**Interviewer:** The target is the lysozyme inhibitor LprI N-terminal domain-containing protein from Enhygromyxa salina.

Target sequence: MTNRVSLSLALLLTTLTLTACGPSADDEAKMKEKMALETARAELMLNAPDCESLEVSLTEFKATNADKLASLDTWWVALGDGAKDKLIEANKAEWDRQSGAMIKASACSEALKAGL

Starting antibody Fv, numbered sequentially along each chain: VH: EVQLVESGGGLVQPGGSLRLSCSASGFDFDEYRMHWVRQVPGKGLVWISFTWDPFYIKAYADSVRGRFIISRDNAKNTLYLEMNNLRGEDTAVYYCARGGITISDWGQGTLVTVSS VL: DIQLTQSPDSLAVSLGERATINCKSSQSLLNKFTGGRALNWYQQRPGQPPRLLIHWGSNRASGVPDRFSGSGFGTDFTLTITSLQAEDVAIYYCQQNDDLPFTFGQGTKLEIK

Here is the predicted structure of the unmutated complex.
């Protein structure tokens, strides 16, 4: 019976896929909040003069924004990769800036551990 | 010993899709940034994409953005490149590469040919 | 995007002599956290994948002979090969990993004169 998927079932699966694709309006709003916080964090990375000052700044940022970061992380972790990829593409300028900042700051591994 | 083995290359028509795999061994896969780099036969090296966990950082060259999707499965020690809407200019040898901060290890490459 | 321009495009050098390959970046590659330069050099022999030679401007990778050296700062970088050997016939690429997208130079073909 493995090849007994009816045309009606195939149409239902196709219809559900088409109607269920993409992030929700709530997901888009949460992504905007996430990008605002991560852009602010990226500015700390880009402006820090050394690893010690970056560690202090990232630690303070994490402490100041702890509740928002935890809430957004819970939401982000629950997203599937397809939704993450679409949200990233819709916010690619901010995403690329924060990613680039993290790449440059990755030489300060202790600062990143403390603040992320 | 670090080993990177690409697979999934072959002949595909323009507009088609192909999925490349890279099997990794000899290191703690989930600790490393992983890259795709391509080379048109007789031409230079062109960086395509990388991914960096746990931050879900993905980046792409402009020439492939929106068409190619990089992903990884850390449980299987495998890197992937999903290539969609392929064009003649995508014909190249595709290398899988491992990097910490610097790309240090390369696979042997897999040839993708996009031709009618 | 950071452009890397190598010179020359090709050169021919006699065995035992010195080869010099230049790489110029469209912007500084200084990493302020390390003081290092995010400029790397790769060797690609015919029919082989690339091999890392130099990372962070001047650091030889494991197993690379000391006749290979990297130098430079900011935007101007040099790969020097002294006492050229037959096995050094290859294409050499500079590469930056300072900013996305990462980029390679166009390559320099080194031949025996």

**Designer:** Every structure and binding outcome discussed here is computed, not measured.

**Interviewer:** What does light K32P, in CDR-L1, do in the first trial?

**Designer:** It ranks about the same, so the starting design remains our template, the best so far. Lysine hydrogen-bonds to the backbone of target L46 and A48, whereas proline only grazes target P49. Light D98 also loses its backbone hydrogen bond to target K104. These bonds appear dispensable.

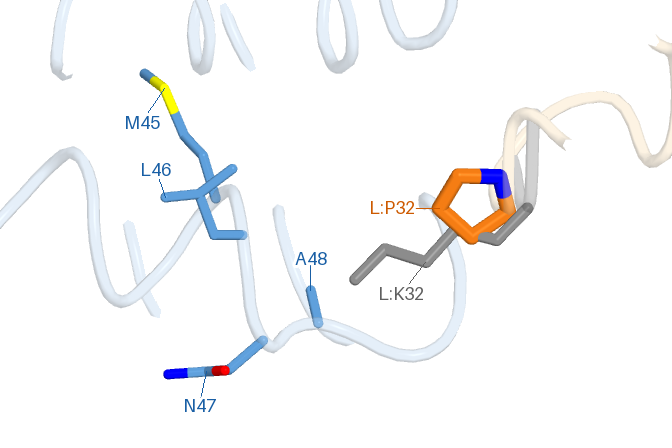
Light K32P beside target M45, L46, N47 and A48, with the old side chain gray, the new one orange and target residues blue. The close-ups each come from a single predicted structure, whose polar contacts are dashed; a bond that most other predictions lack is treated as absent in the text.

**Interviewer:** And light G36K, in the same loop?

**Designer:** Computed binding goes up, and this becomes the template. Neither glycine nor lysine holds a steady contact with the target at this stage, so the contacts do not explain the gain.

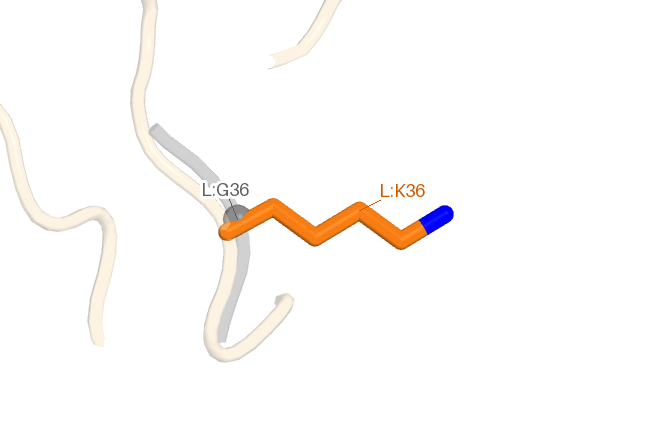
Light G36K, with no target residue near enough to draw.

**Interviewer:** What about light D98V/F102V in CDR-L3?

**Designer:** It ranks far worse than the template. Valine at 98 gives up aspartate's salt bridge and backbone hydrogen bond to target K104, although light D99 picks up a bridge to that lysine. Valine at 102 loses the ring's contact with target I103. Either mutation could be responsible.

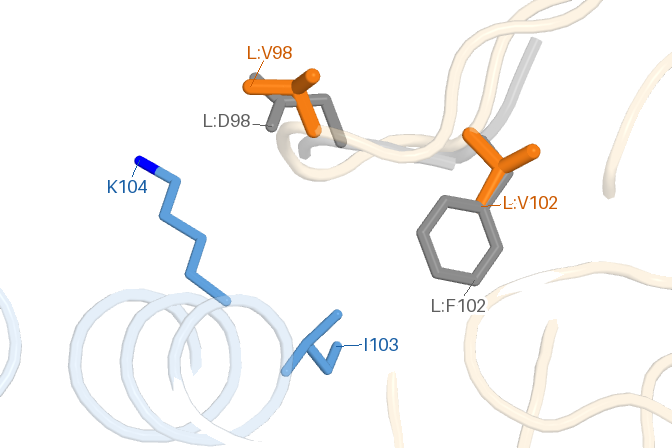
Light D98V/F102V with target I103 and K104.

**Interviewer:** How does heavy F50L/light K32R fare?

**Designer:** Computed binding is essentially unchanged, and neither mutation is kept. In CDR-H2, leucine rests against target I103 as phenylalanine does. Arginine retains the hydrogen bonds to the backbone of target L46 and A48 and also reaches that of M45, with no evident benefit.

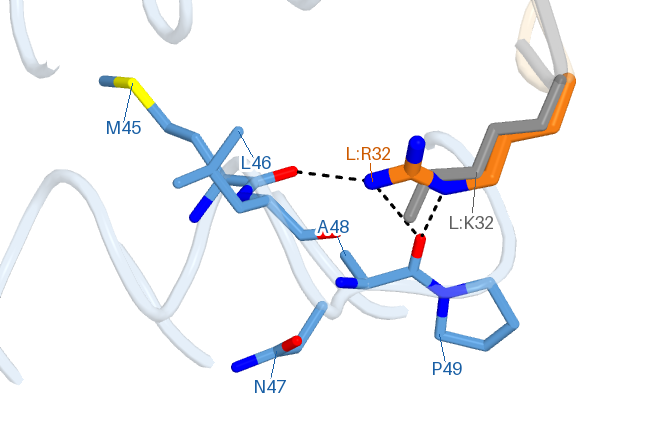
Light K32R near target M45, L46, N47, A48 and P49.

**Interviewer:** What happens with heavy R33A/W52E?

**Designer:** Computed binding drops sharply, so the template stays. Alanine removes the hydrogen bond from CDR-H1 to target S106. In CDR-H2, tryptophan covers target M102, I103 and S106, while glutamate only skims S106. A charge is probably a poor substitute for a broad ring on this largely nonpolar patch, but the trial cannot separate the mutations.

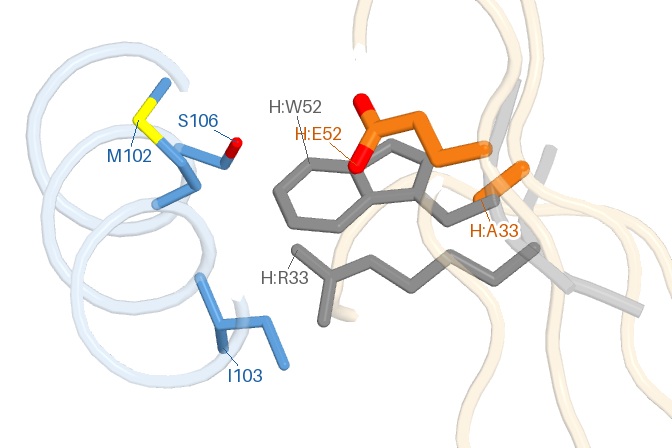
Heavy R33A/W52E with target M102, I103 and S106.

**Interviewer:** And light F102I by itself?

**Designer:** It ranks worse and is dropped. Isoleucine is hydrophobic too, but like valine it fails to hold contact with target I103. The position seems to need the reach of a larger side chain.

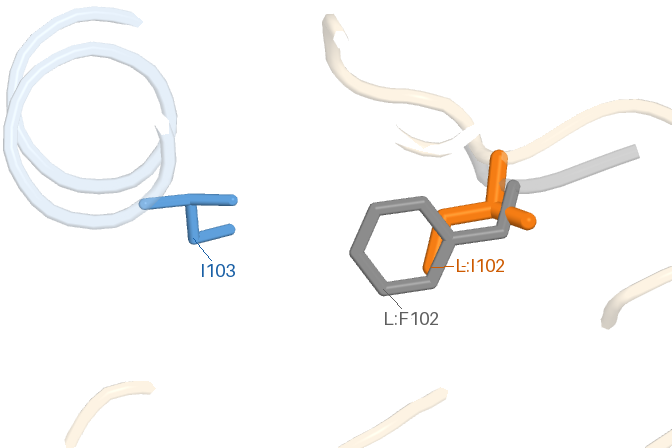
Light F102I beside target I103.

**Interviewer:** What does heavy F50L/I101L give?

**Designer:** The ranking hardly moves, and the template stands. Leucine at 50 again preserves contact with target I103. In CDR-H3, I101 only brushes target S106 and A107, while leucine settles against I103 and A107. Light D99 gains a salt bridge to target K104, but light N31 loses its hydrogen bond to that residue's backbone, so gains and losses may cancel.

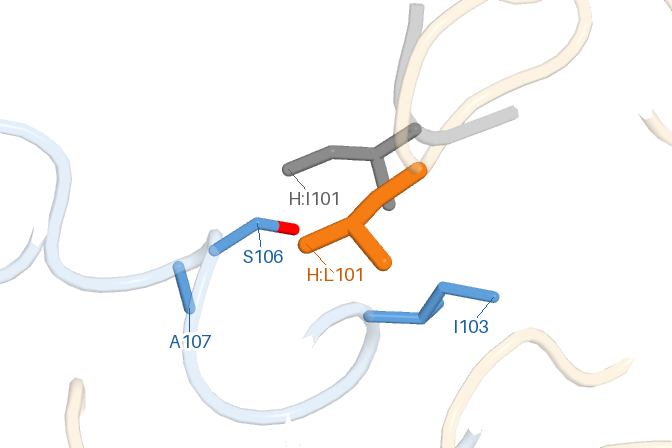
Heavy I101L with target I103, S106 and A107.

**Interviewer:** How about light F33Y in CDR-L1?

**Designer:** It ranks level with the template and is not kept. Phenylalanine nestles among target A48, D50, C51, L54, K104, A105 and C108. Tyrosine keeps those contacts except C51, and adds contact with target M45, including a hydrogen bond to its backbone. The site appears to accept the hydroxyl without rewarding it.

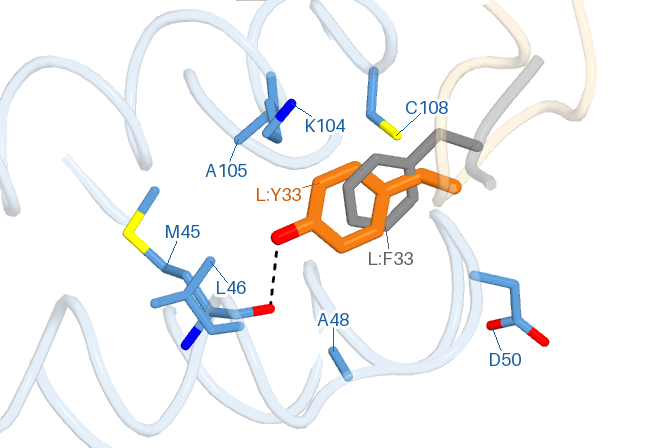
Light F33Y among target M45, L46, A48, D50, K104, A105 and C108.

**Interviewer:** What comes of heavy R33P?

**Designer:** Computed binding goes down steeply, and the mutation is discarded. The hydrogen bond to target S106 disappears with nothing in its place, and light D98 loses its salt bridge to target K104. Position 33 matters on its own, perhaps through the S106 contact, though proline may also strain the loop.

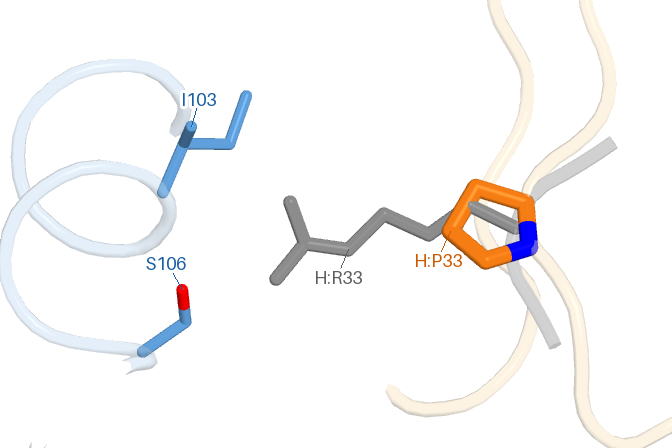
Heavy R33P with target I103 and S106.

**Interviewer:** And heavy R33F/F55L?

**Designer:** This pair ranks far worse than the template. Phenylalanine at 33 loses the bond to target S106 and finds no stable replacement. Leucine at 55, in CDR-H2, keeps target M102 but lets go of L116. Heavy W52 also comes away from target M102, I103 and S106, which may account for much of the damage, whichever mutation causes it.

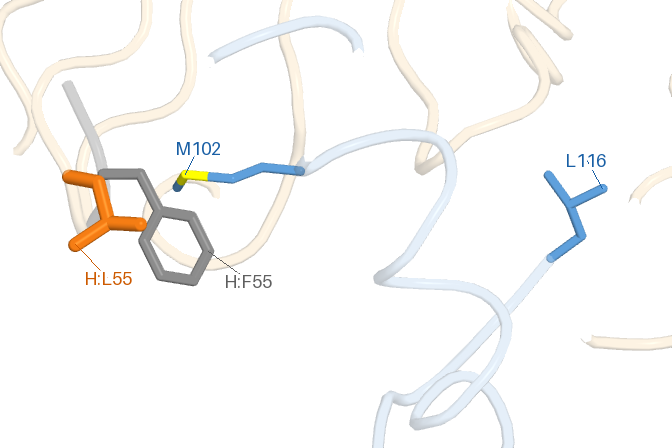
Heavy F55L with target M102 and L116.

**Interviewer:** Where does light F33Y/D98S land?

**Designer:** About even with the template, which stays. Tyrosine again keeps most of the ring's contacts and hydrogen-bonds to the backbone of target M45. Serine loses aspartate's bonds to target K104, while light D99 forms a salt bridge there instead. D98 thus looks replaceable, possibly because its acidic neighbor can stand in.

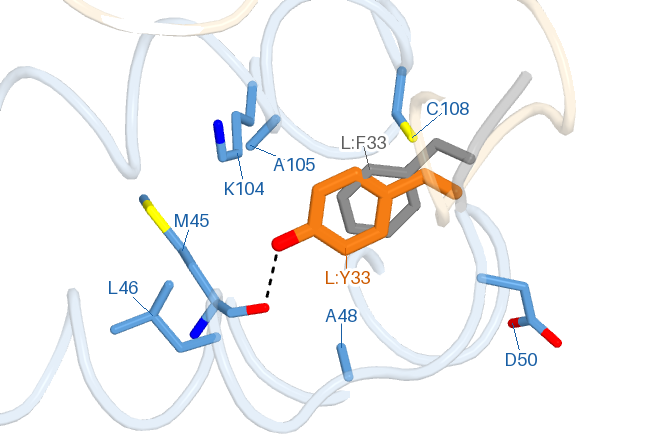
Light F33Y surrounded by target M45, L46, A48, D50, K104, A105 and C108.

**Interviewer:** What about heavy I57V in CDR-H2?

**Designer:** Computed binding holds steady, and valine is not adopted. Isoleucine lies against target S99 and M102, while the shorter valine scarcely reaches them. Close packing here seems to contribute little.

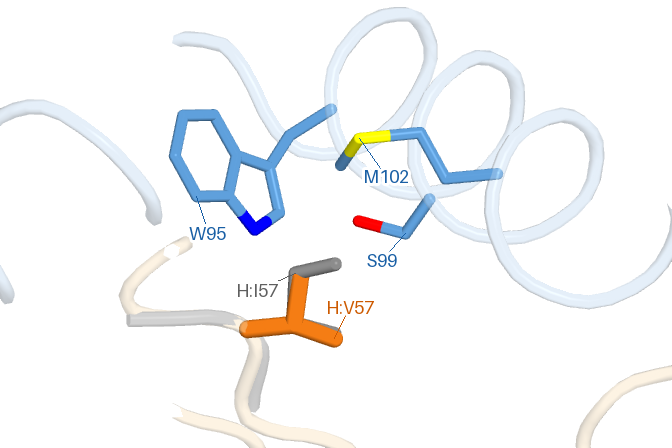
Heavy I57V near target W95, S99 and M102.

**Interviewer:** What happens with heavy R33W/light F102W?

**Designer:** It ranks better and becomes the template, with light G36K retained. Heavy W33 trades arginine's hydrogen bond to target S106 for packing against both I103 and S106. Light W102 maintains phenylalanine's contact with I103, and heavy I57 now joins in. Heavy I101 and T102 engage target E110, while the salt bridges from heavy K58 to target D85 and heavy R65 to target D96 go, as does the contact of heavy F55 with target L116. Large rings plausibly enclose the nonpolar I103 more fully, but neither mutation can be credited alone.

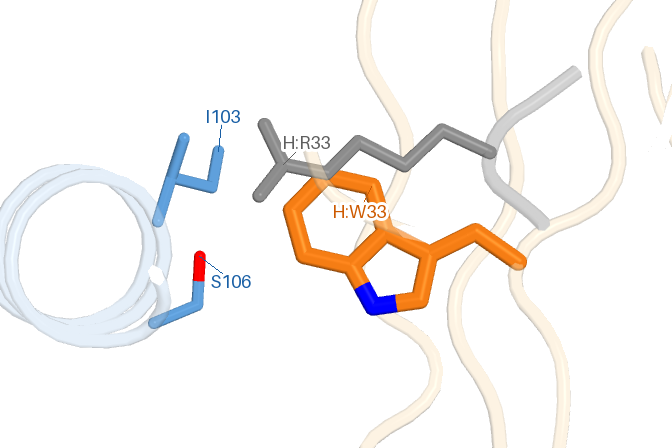
Heavy R33W with target I103 and S106.

**Interviewer:** On that template, what does heavy F55Q do?

**Designer:** Computed binding falls a long way, so phenylalanine stays. Its ring sits against target M102, whereas glutamine makes only glancing contact with W95, M102 and L116. The antibody shifts, separating heavy W33 from target S106 and heavy W52 from target I103. A polar amide probably suits the methionine less well, and the returning salt bridge from heavy K58 to target D85 does not compensate.

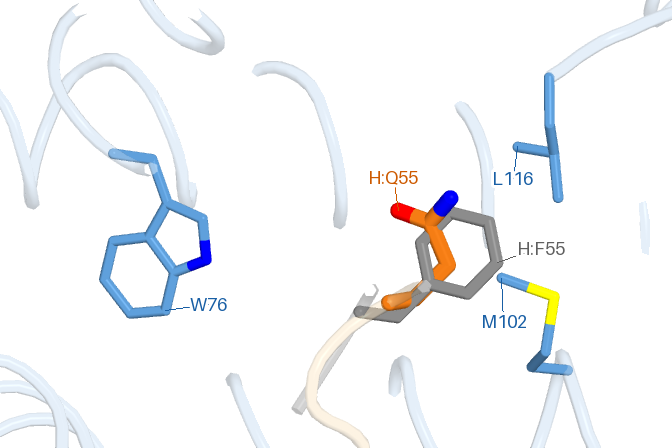
Heavy F55Q with target W76, M102 and L116.

**Interviewer:** And heavy F55L/G100P?

**Designer:** It ranks far worse, leaving the template unchanged. Leucine still meets target M102, while proline in CDR-H3 loses glycine's faint contact with target E110. The antibody shifts here too: heavy W33 leaves target S106, and heavy W52 leaves target M102 and I103. Both trials containing F55L dislodge W52, which casts suspicion on leucine, but it never appears without another mutation.

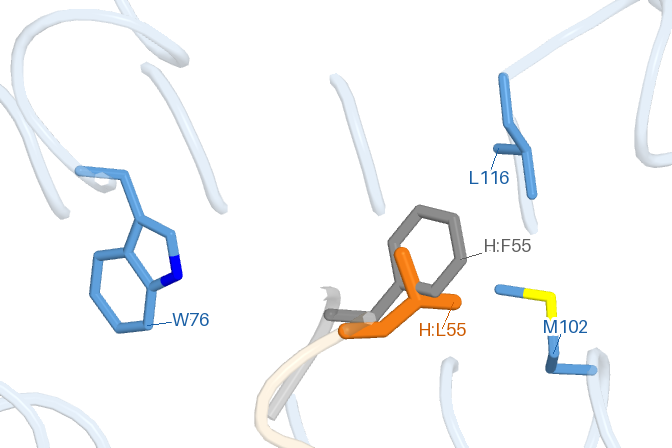
Heavy F55L with target W76, M102 and L116.

**Interviewer:** Which design is best overall?

**Designer:** The one carrying heavy R33W and light G36K/F102W. It ranks far better than the start, and its interface is predicted with confidence. In this model, light K36 does lie against target L116, though that need not explain its earlier gain.

Final sequence: VH: EVQLVESGGGLVQPGGSLRLSCSASGFDFDEYWMHWVRQVPGKGLVWISFTWDPFYIKAYADSVRGRFIISRDNAKNTLYLEMNNLRGEDTAVYYCARGGITISDWGQGTLVTVSS VL: DIQLTQSPDSLAVSLGERATINCKSSQSLLNKFTGKRALNWYQQRPGQPPRLLIHWGSNRASGVPDRFSGSGFGTDFTLTITSLQAEDVAIYYCQQNDDLPWTFGQGTKLEIK

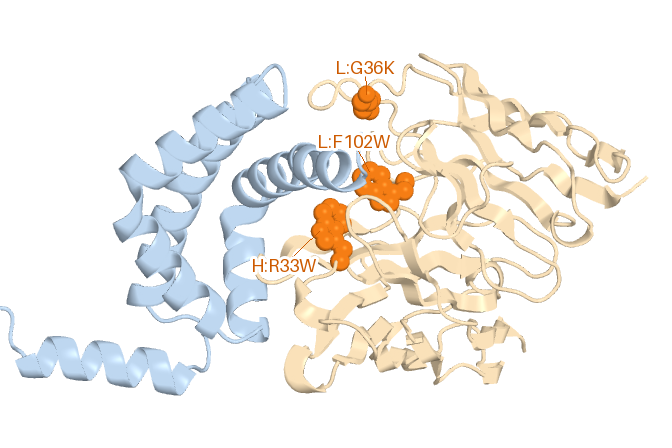
The whole final complex, with the target pale blue, the binder pale orange and side chains that differ from the start as orange spheres.

**Interviewer:** So what does this target want from a binder?

**Designer:** The predictions favor large aromatic side chains around the helical patch of target M102, I103 and S106: tryptophan at heavy 33, heavy 52 and light 102, and phenylalanine at heavy 55. Heavy 33 apparently needs to reach S106, as arginine and tryptophan do and alanine, proline and phenylalanine do not. Heavy 50 tolerates leucine, and heavy 57 valine.

Around that core, light 33 accepts phenylalanine or tyrosine, and an aspartate at light 98 or 99 pairs with target K104. Heavy Y56 contacts target W76, D81, K84, D85 and I88, while heavy T102 and light W56 hydrogen-bond to target E110, although no trial varies those binder positions.

The predictions disfavor smaller aliphatic residues at light 102, glutamine at heavy 55, proline at heavy 33, and changes that pull heavy W52 off the helix. Extra hydrogen bonds from CDR-L1 to the target backbone bring no clear gain in computed binding.